# Changing an antibody Fv against an ArsR family regulator

Our target is an ArsR family transcriptional regulator from Mesorhizobium.

Target sequence: MVSYVRQRLAEIQADPALRRRPAKPLSFQKQAVVVAKFLAALAHEKRLLTCIHLMDGERTVTDLLARVGGTQHSLSQHLGMLVEMGIVESRAEGRWRYYSCKSEAAKDVIRVLDLLARNNALPAPPSGALERP

Starting Fv, numbered sequentially along each chain: VH: QITLKESGPTLVKPTQTLTLTCTVSGFSLTDYGVNWIRQPPGKALEWLGVIMSLDLKHYNAAFMSRLTITKDNSKNQVVLTMNNMDPVDTATYYCARQEGLGPYGYFAYWGQGTLVTVSS VL: DIQMTQSPSSLSASVGDRVTITCKASQDVLVFFAWYQQKPGKAPKLLIYDASTRATGVPDRFSGSGYGTDFTFTISSLQPEDIATYFCQQNYQLPLTFGQGTKLEIK

Computed backbone of the complex, before any changes:
């Protein structure tokens, strides 16, 4: 199941040095900001699917579009967001641009999320969960 | 019903090239990767490589100078080619369907395996 | 490469006993870990994946636990049909690697 993530969080909460440090909120707050920006980069259906399809290797925009769907314009904007955050990188070869996932943290997080989803461990979606932002 | 079956020669002479074919049924090679894994007699399993659903390949570095994996989606076949066989390559060779995300597989569906003996 | 070391290499136990096999990875593999059963002349059978998830059709006497580098496989009440060799596998990074196996026998 998801014992690793739960146990790691419990270890952090149980550590007196982490809880009792006078400046803990400042250092912990900086880590939380970095983590939140990283998670926000992944917090879109199209960006998650893009990273999933990049797990096994690099792909062109055309390749990703066939798998992820949407318009080429919107996919290019999502790829730009992922590149800006250092999750994805691109290389040019002739007139083609290939994208790949370079973030091991993103791969690890997505693989854990996939595990949670397959085991029905994620919270149920809200009532009327067909809407999107 | 998901099945995989290995076929090819069972006896190969040293220095010859081994070619094995994995024929799959009950799933599409455009949806799932297929791995080759071998087991020398009495020894641990050794992962050789994978060909993913969109043809990207990953090989174990220990074998990659002499290893090629290809496929034909329309024939439901994945082919292992291993050059320059040696008696230490004697093993049961399995193909197995990729489970899990990306190339980091675990294997719920295996072929029956084929023993390949490499000797003079 | 990530080395997988199993303990013990062989084990004898009586029907009804609780059996525990451990596996240590040479580096952190998070929860990307599987256990297989193999009987002579047969392909491996997947028992546990994602460290603790039983594969379809696997009896609930089989369980797995662990994270990081230390993983445990348990048979809660040994049955005669459980005679086999058991292997661990990491699927965190390539190359995928397997343990050397634990041969389980009935006393």
């Amino acid at each position: 199941m998801v014992s690793y993530v739960r146990q790691r969080l419990a270890e952090i909460q149980a550590d007196p040095a982490l809880r009792r440090r006078p400046a803990k909120p400042l250092s912990f707050q900086k880590q939380a900001v970095v983590v939140a920006k990283f998670l926000a980069a992944l917090a879109h259906e199209k960006r998650l699917l893009t990273c999933i399809h990049l797990m096994d290797g690099e792909r062109t925009v055309t390749d990703l579009l066939a798998r992820v769907g949407g318009t080429q314009h919107s996919l290019s904007q999502h790829l730009g967001m992922l590149v800006e955050m250092g999750i994805v990188e691109s290389r040019a070869e002739g007139r083609w641009r290939y994208y790949s996932c370079k973030s091991e943290a993103a791969k690890d997080v997505i693989r854990v999320l996939d595990l949670l989803a397959r085991n029905n461990a994620l919270p149920a979606p809200p009532s009327g969960a067909l809407e999107r932002p | 019903q998901i099945t995989l079956k290995e076929s090819g020669p069972t006896l190969v002479k040293p220095t010859q090239t081994l070619t094995l074919t994995c024929t799959v049924s009950g799933f599409s090679l455009t949806d799932y990767g297929v791995n080759w894994i071998r087991q020398p007699p009495g020894k641990a399993l050794e992962w050789l490589g994978v060909i993913m659903s969109l043809d990207l390949k990953h090989y174990n570095a220990a074998f990659m100078s002499r290893l090629t994996i290809t496929k034909d989606n329309s024939k439901n076949q994945v082919v292992l080619t291993m050059n320059n066989m040696d008696p230490v390559d004697t093993a049961t060779y399995y193909c197995a369907r990729q489970e899990g995300l990306g190339p980091y597989g675990y294997f719920a569906y295996w072929g029956q395996g084929t023993l390949v003996t490499v000797s003079s | 490469d990530i080395q997988m070391t199993q303990s013990p290499s062989s084990l004898s136990a009586s029907v009804g006993d609780r059996v525990t096999i451990t596996c240590k990875a040479s580096q952190d593999v998070l929860v990307f870990f599987a256990w297989y059963q193999q009987k002579p002349g047969k392909a491996p059978k997947l028992l546990i994946y994602d460290a603790s998830t039983r594969a379809t059709g696997v009896p609930d006497r089989f369980s797995g636990s662990g994270y990081g580098t230390d993983f445990t496989f348990t048979i809660s009440s040994l049955q005669p049909e459980d005679i086999a060799t058991y292997f661990c596998q990491q699927n965190y990074q390539l190359p995928l690697t397997f343990g050397q196996g634990t041969k389980l026998e009935i006393k």

All the structures and binding outcomes here are computed predictions, not measurements.

## Step 1: VL Y92F

We begin with VL Y92F, and predicted binding goes down. The tyrosine rests against target D108 and hydrogen-bonds to it, while its backbone bonds to target R111. The variant cannot be placed reliably, but phenylalanine lacks only the hydroxyl, so we can infer that D108 favors a polar partner. We keep the starting design.

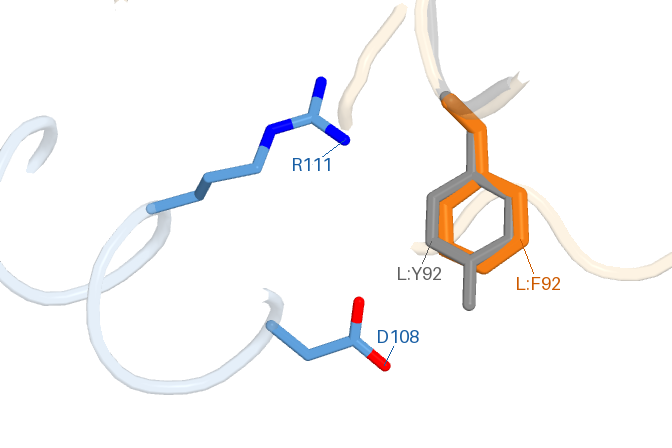
VL Y92F is overlaid on the earlier pose, with the old side chain gray, the new one orange, and target D108 and R111 blue. Dashes in these pictures mark polar contacts in a single prediction; the discussion ignores those that don't recur across predictions.

## Step 2: VH Y106D and VL L30H

With VH Y106D and VL L30H, the complex is expected to form less readily. VH Y106 hydrogen-bonds to target R118, and VL L30 lies against target Y4 and D108. Aspartate might be too short, or histidine too polar, but without a dependable structure both are guesses. Neither change stays.

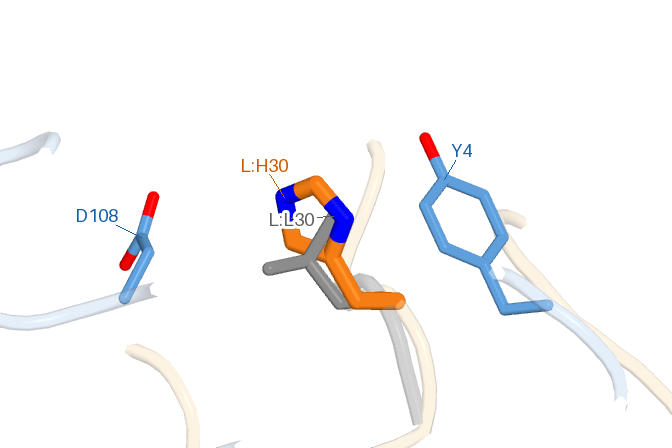
VL L30H is laid onto the earlier pose beside target Y4 and D108.

## Step 3: VH G102H

Engineer in VH G102H, and the target is predicted to find the Fv a looser partner. This CDR-H3 glycine only grazes target M55 and D56. The variant's placement is uncertain; perhaps the loop needs glycine's small size or flexibility. Glycine stays.

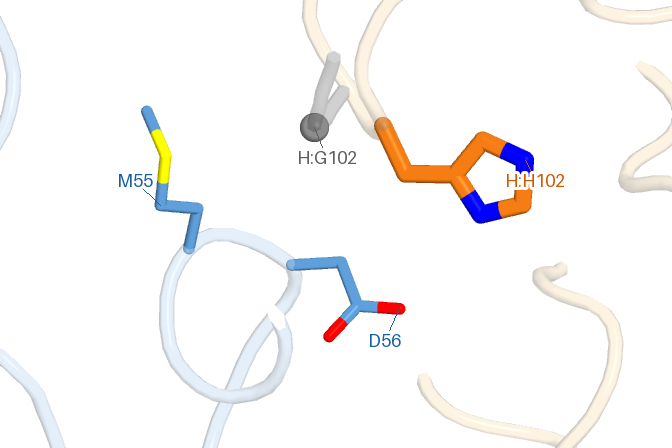
VH G102H appears with target M55 and D56.

## Step 4: VL V31L

VL V31L is predicted to be about neutral for binding. Valine touches target Y4, whereas leucine meets target L115. VL F32 gains contact with target V112, but VL L30 leaves target Y4 and VH Y106 loses its hydrogen bond to target R118. Gains and losses plausibly cancel, and we retain valine.

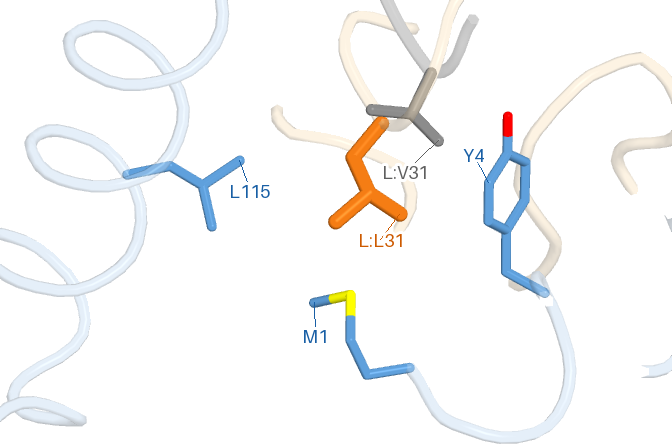
VL V31L appears with target M1, Y4 and L115.

## Step 5: VH Y104G and VL D50N

What happens with VH Y104G and VL D50N? Predicted binding falls. Glycine removes a ring that lies against target R111. Asparagine removes the charge from VL D50, which touches target L115 and forms a salt bridge with target R118. Either loss could matter, and no trustworthy pose emerges. We drop both changes.

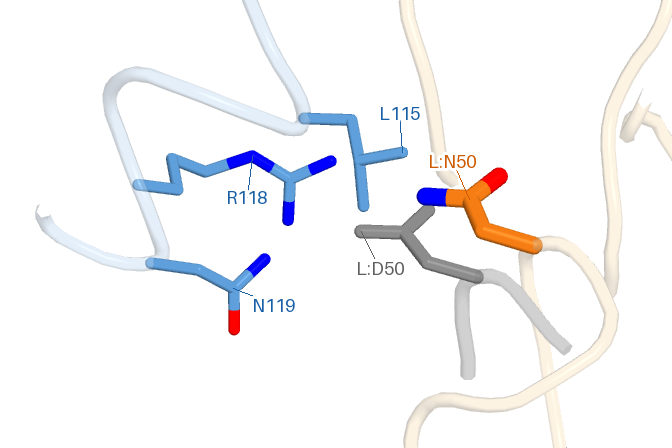
VL D50N is shown with target L115, R118 and N119.

## Step 6: VH L101I and VL S52T

After VH L101I and VL S52T, the complex is expected to form about as readily. VH L101 sits against target I52, M55, I110 and R111; isoleucine trades I52 for D114 and keeps the rest. VL S52 skims target M1, and threonine finds no lasting partner. The largely hydrophobic patch seems to accept either aliphatic shape, and we stay with the starting design.

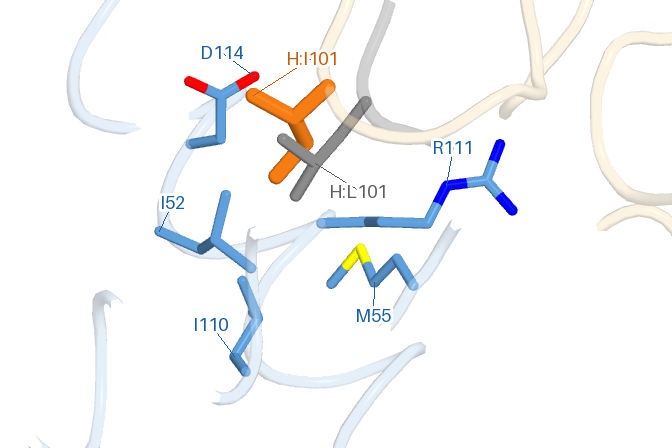
VH L101I is shown with target I52, M55, I110, R111 and D114.

## Step 7: VH L56G and VL Q93R

Introduce VH L56G and VL Q93R, and the target has a predicted tighter partner. VH L56 leans on target D56 and G57, whereas glycine makes a backbone hydrogen bond to D56. Nearby, VH L54 gains packing against target D56 and backbone bonds to target D56 and R59.

VL Q93 has no steady contact, but arginine forms salt bridges with target E104 and D108, despite the like charge of target R111 nearby. Closer loop seating, charge pairing or both may help. This becomes the best design so far.

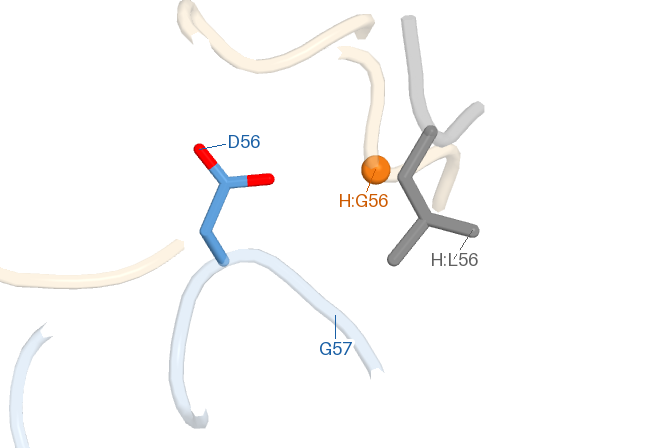
VH L56G appears with target D56 and G57.

## Step 8: VH G102W and VL R93F

Applied to that design, VH G102W and VL R93F are predicted to be strongly detrimental to binding. Tryptophan adds bulk where glycine just brushes target M55, and phenylalanine cannot keep the salt bridges to target E104 and D108. With no reliable pose, crowding and lost charge remain inferences. We discard the pair.

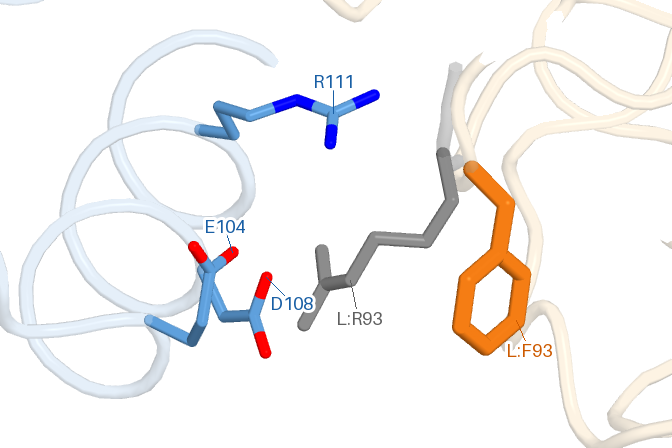
VL R93F is overlaid on the earlier pose with target E104, D108 and R111.

## Step 9: VH G56P and VL Y49V

With VH G56P and VL Y49V, predicted binding roughly stays put. Proline exchanges glycine's backbone bond for packing against target D56, G57 and R59. VH L54 loses its hold on target D56, and VH L101 leaves target M55. In the framework, VL Y49 only grazes target R118, and valine makes no steady contact. The new packing may offset the losses, but neither change is carried forward.

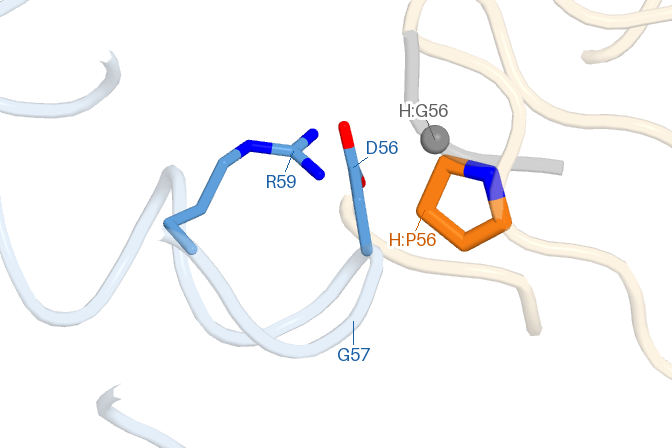
VH G56P appears with target D56, G57 and R59.

## Step 10: VL N91F/R93L

If the Fv undergoes VL N91F/R93L, the complex is expected to form far less readily. VL N91 bonds through its backbone to target R111, and a bulky ring might disturb that. Leucine, meanwhile, offers no charge to target E104 and D108. The variant has no dependable structure to test either idea, and we leave it behind.

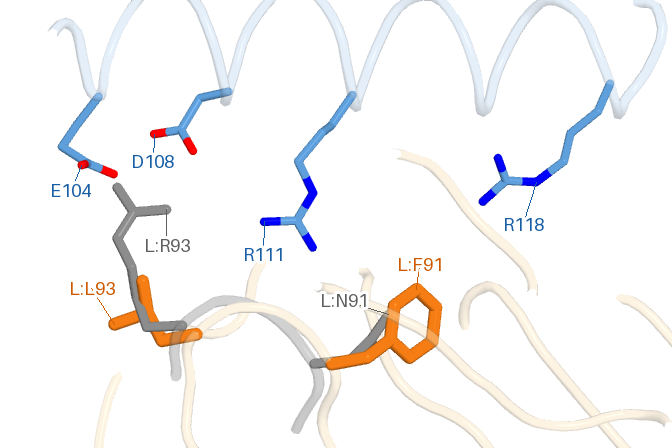
VL N91F/R93L is shown with target E104, D108, R111 and R118.

## Step 11: VH S53K/Y104W

Build in VH S53K/Y104W, and the target is predicted to find the Fv a tighter partner. Serine hardly reaches target D56, whereas lysine brings a backbone hydrogen bond to it. Tryptophan keeps tyrosine's contact with target R111 and adds target M55 and K107. A broad ring plausibly suits methionine and the long stems of basic residues, though we cannot separate the two changes. Both join the best design so far.

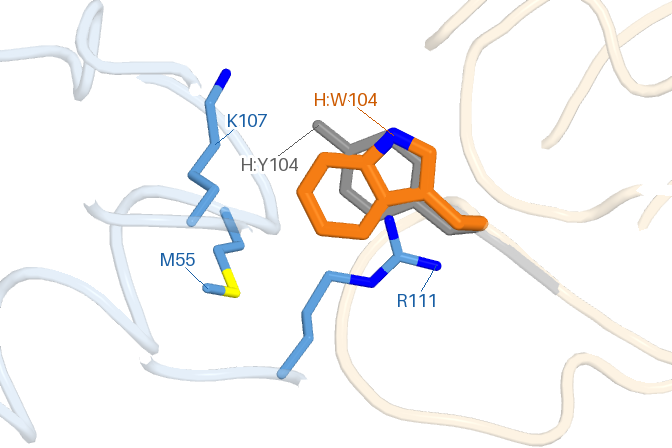
VH Y104W is shown with target M55, K107 and R111, the old binder laid onto the new pose.

## Step 12: VL Y92R

VL Y92R is predicted to benefit binding. The backbone bond to target R111 survives, and the hydrogen bond to target D108 becomes a salt bridge. Elsewhere, VL L30 gains contact with target D108, while VH L54 loses packing against target R59. Recall that phenylalanine fares worse here: D108 appears to favor a hydrogen-bond donor, especially a positive one. We carry arginine forward.

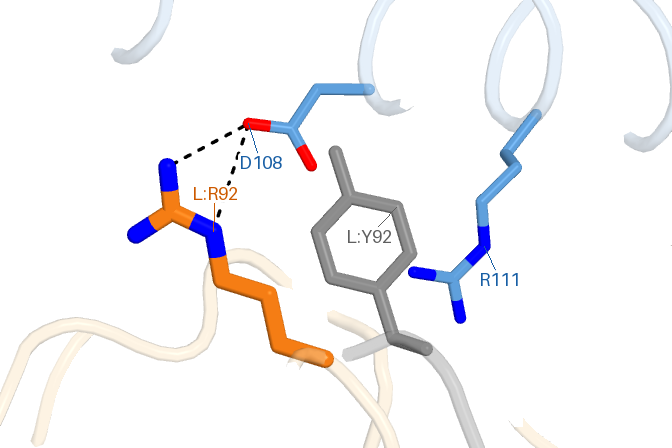
VL Y92R appears with target D108 and R111.

## Step 13: VH P103L and VL T53D

With VH P103L and VL T53D, predicted binding drops sharply. Proline rests on target M55, whereas leucine meets target D56. Aspartate hydrogen-bonds to target N119, where threonine now has no steady contact. But the Fv shifts, and VH L54 loses its backbone bonds to target D56 and R59. Perhaps proline's rigidity helps hold the arrangement together. We keep neither change.

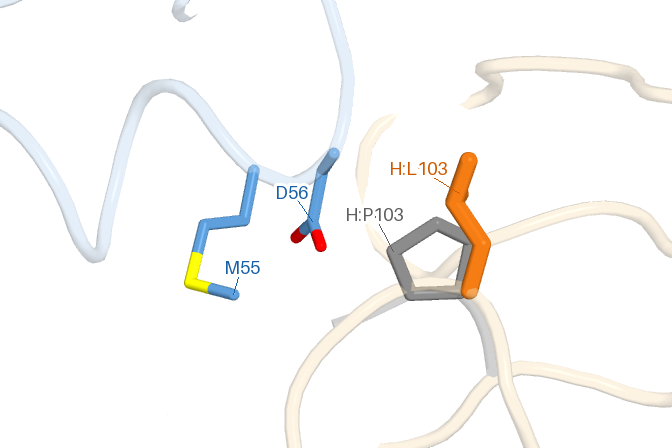
VH P103L is shown with target M55 and D56.

## Step 14: VH L54I and VL D50Y

Given VH L54I and VL D50Y, the complex is expected to form much less readily. Leucine nestles against target H53, D56 and R67, with backbone bonds to D56 and R59; isoleucine merely skims them all. Tyrosine still touches target L115 but forfeits the salt bridge to target R118. The Fv moves, costing VH G56 its bond to target D56 and VH P103 its contact with target M55. Either change could be responsible, and both are dropped.

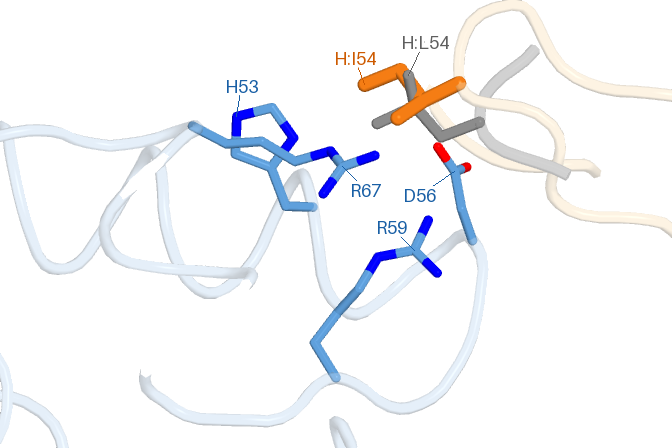
VH L54I appears with target H53, D56, R59 and R67.

## VH S53K/L56G/Y104W and VL Y92R/Q93R

The best design overall comes from step 12, with a confidently modelled interface and far better predicted binding than the start.

Its sequence: VH: QITLKESGPTLVKPTQTLTLTCTVSGFSLTDYGVNWIRQPPGKALEWLGVIMKLDGKHYNAAFMSRLTITKDNSKNQVVLTMNNMDPVDTATYYCARQEGLGPWGYFAYWGQGTLVTVSS VL: DIQMTQSPSSLSASVGDRVTITCKASQDVLVFFAWYQQKPGKAPKLLIYDASTRATGVPDRFSGSGYGTDFTFTISSLQPEDIATYFCQQNRRLPLTFGQGTKLEIK

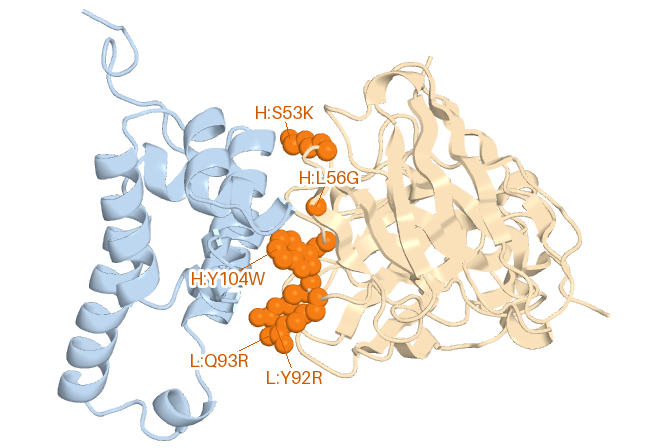
The final complex shows the target in pale blue and the Fv in pale orange, with the changed side chains as orange spheres.

So what does this target want? The predictions favor a CDR-H2 whose backbone bonds to target D56 and R59, with leucine at VH 54 and glycine, or perhaps proline, at VH 56. Around target M55, they favor an aliphatic residue at VH 101, proline at VH 103 and a broad aromatic at VH 104.

They also favor matched charges: arginine at VL 92 for target D108, and aspartate at VL 50 for target R118. VL F32 and the backbones of VL 91 and 92 hold target R111. VL R93 and VH K53 each arrive in a favorable pair, though neither is among the final model's main contacts.

The predictions argue against bulk at VH 102 and a nonpolar ring at VL 92. With less certainty, because those changes come in pairs, they also discourage hydrophobic residues at VL 93 and removing the charge at VL 50.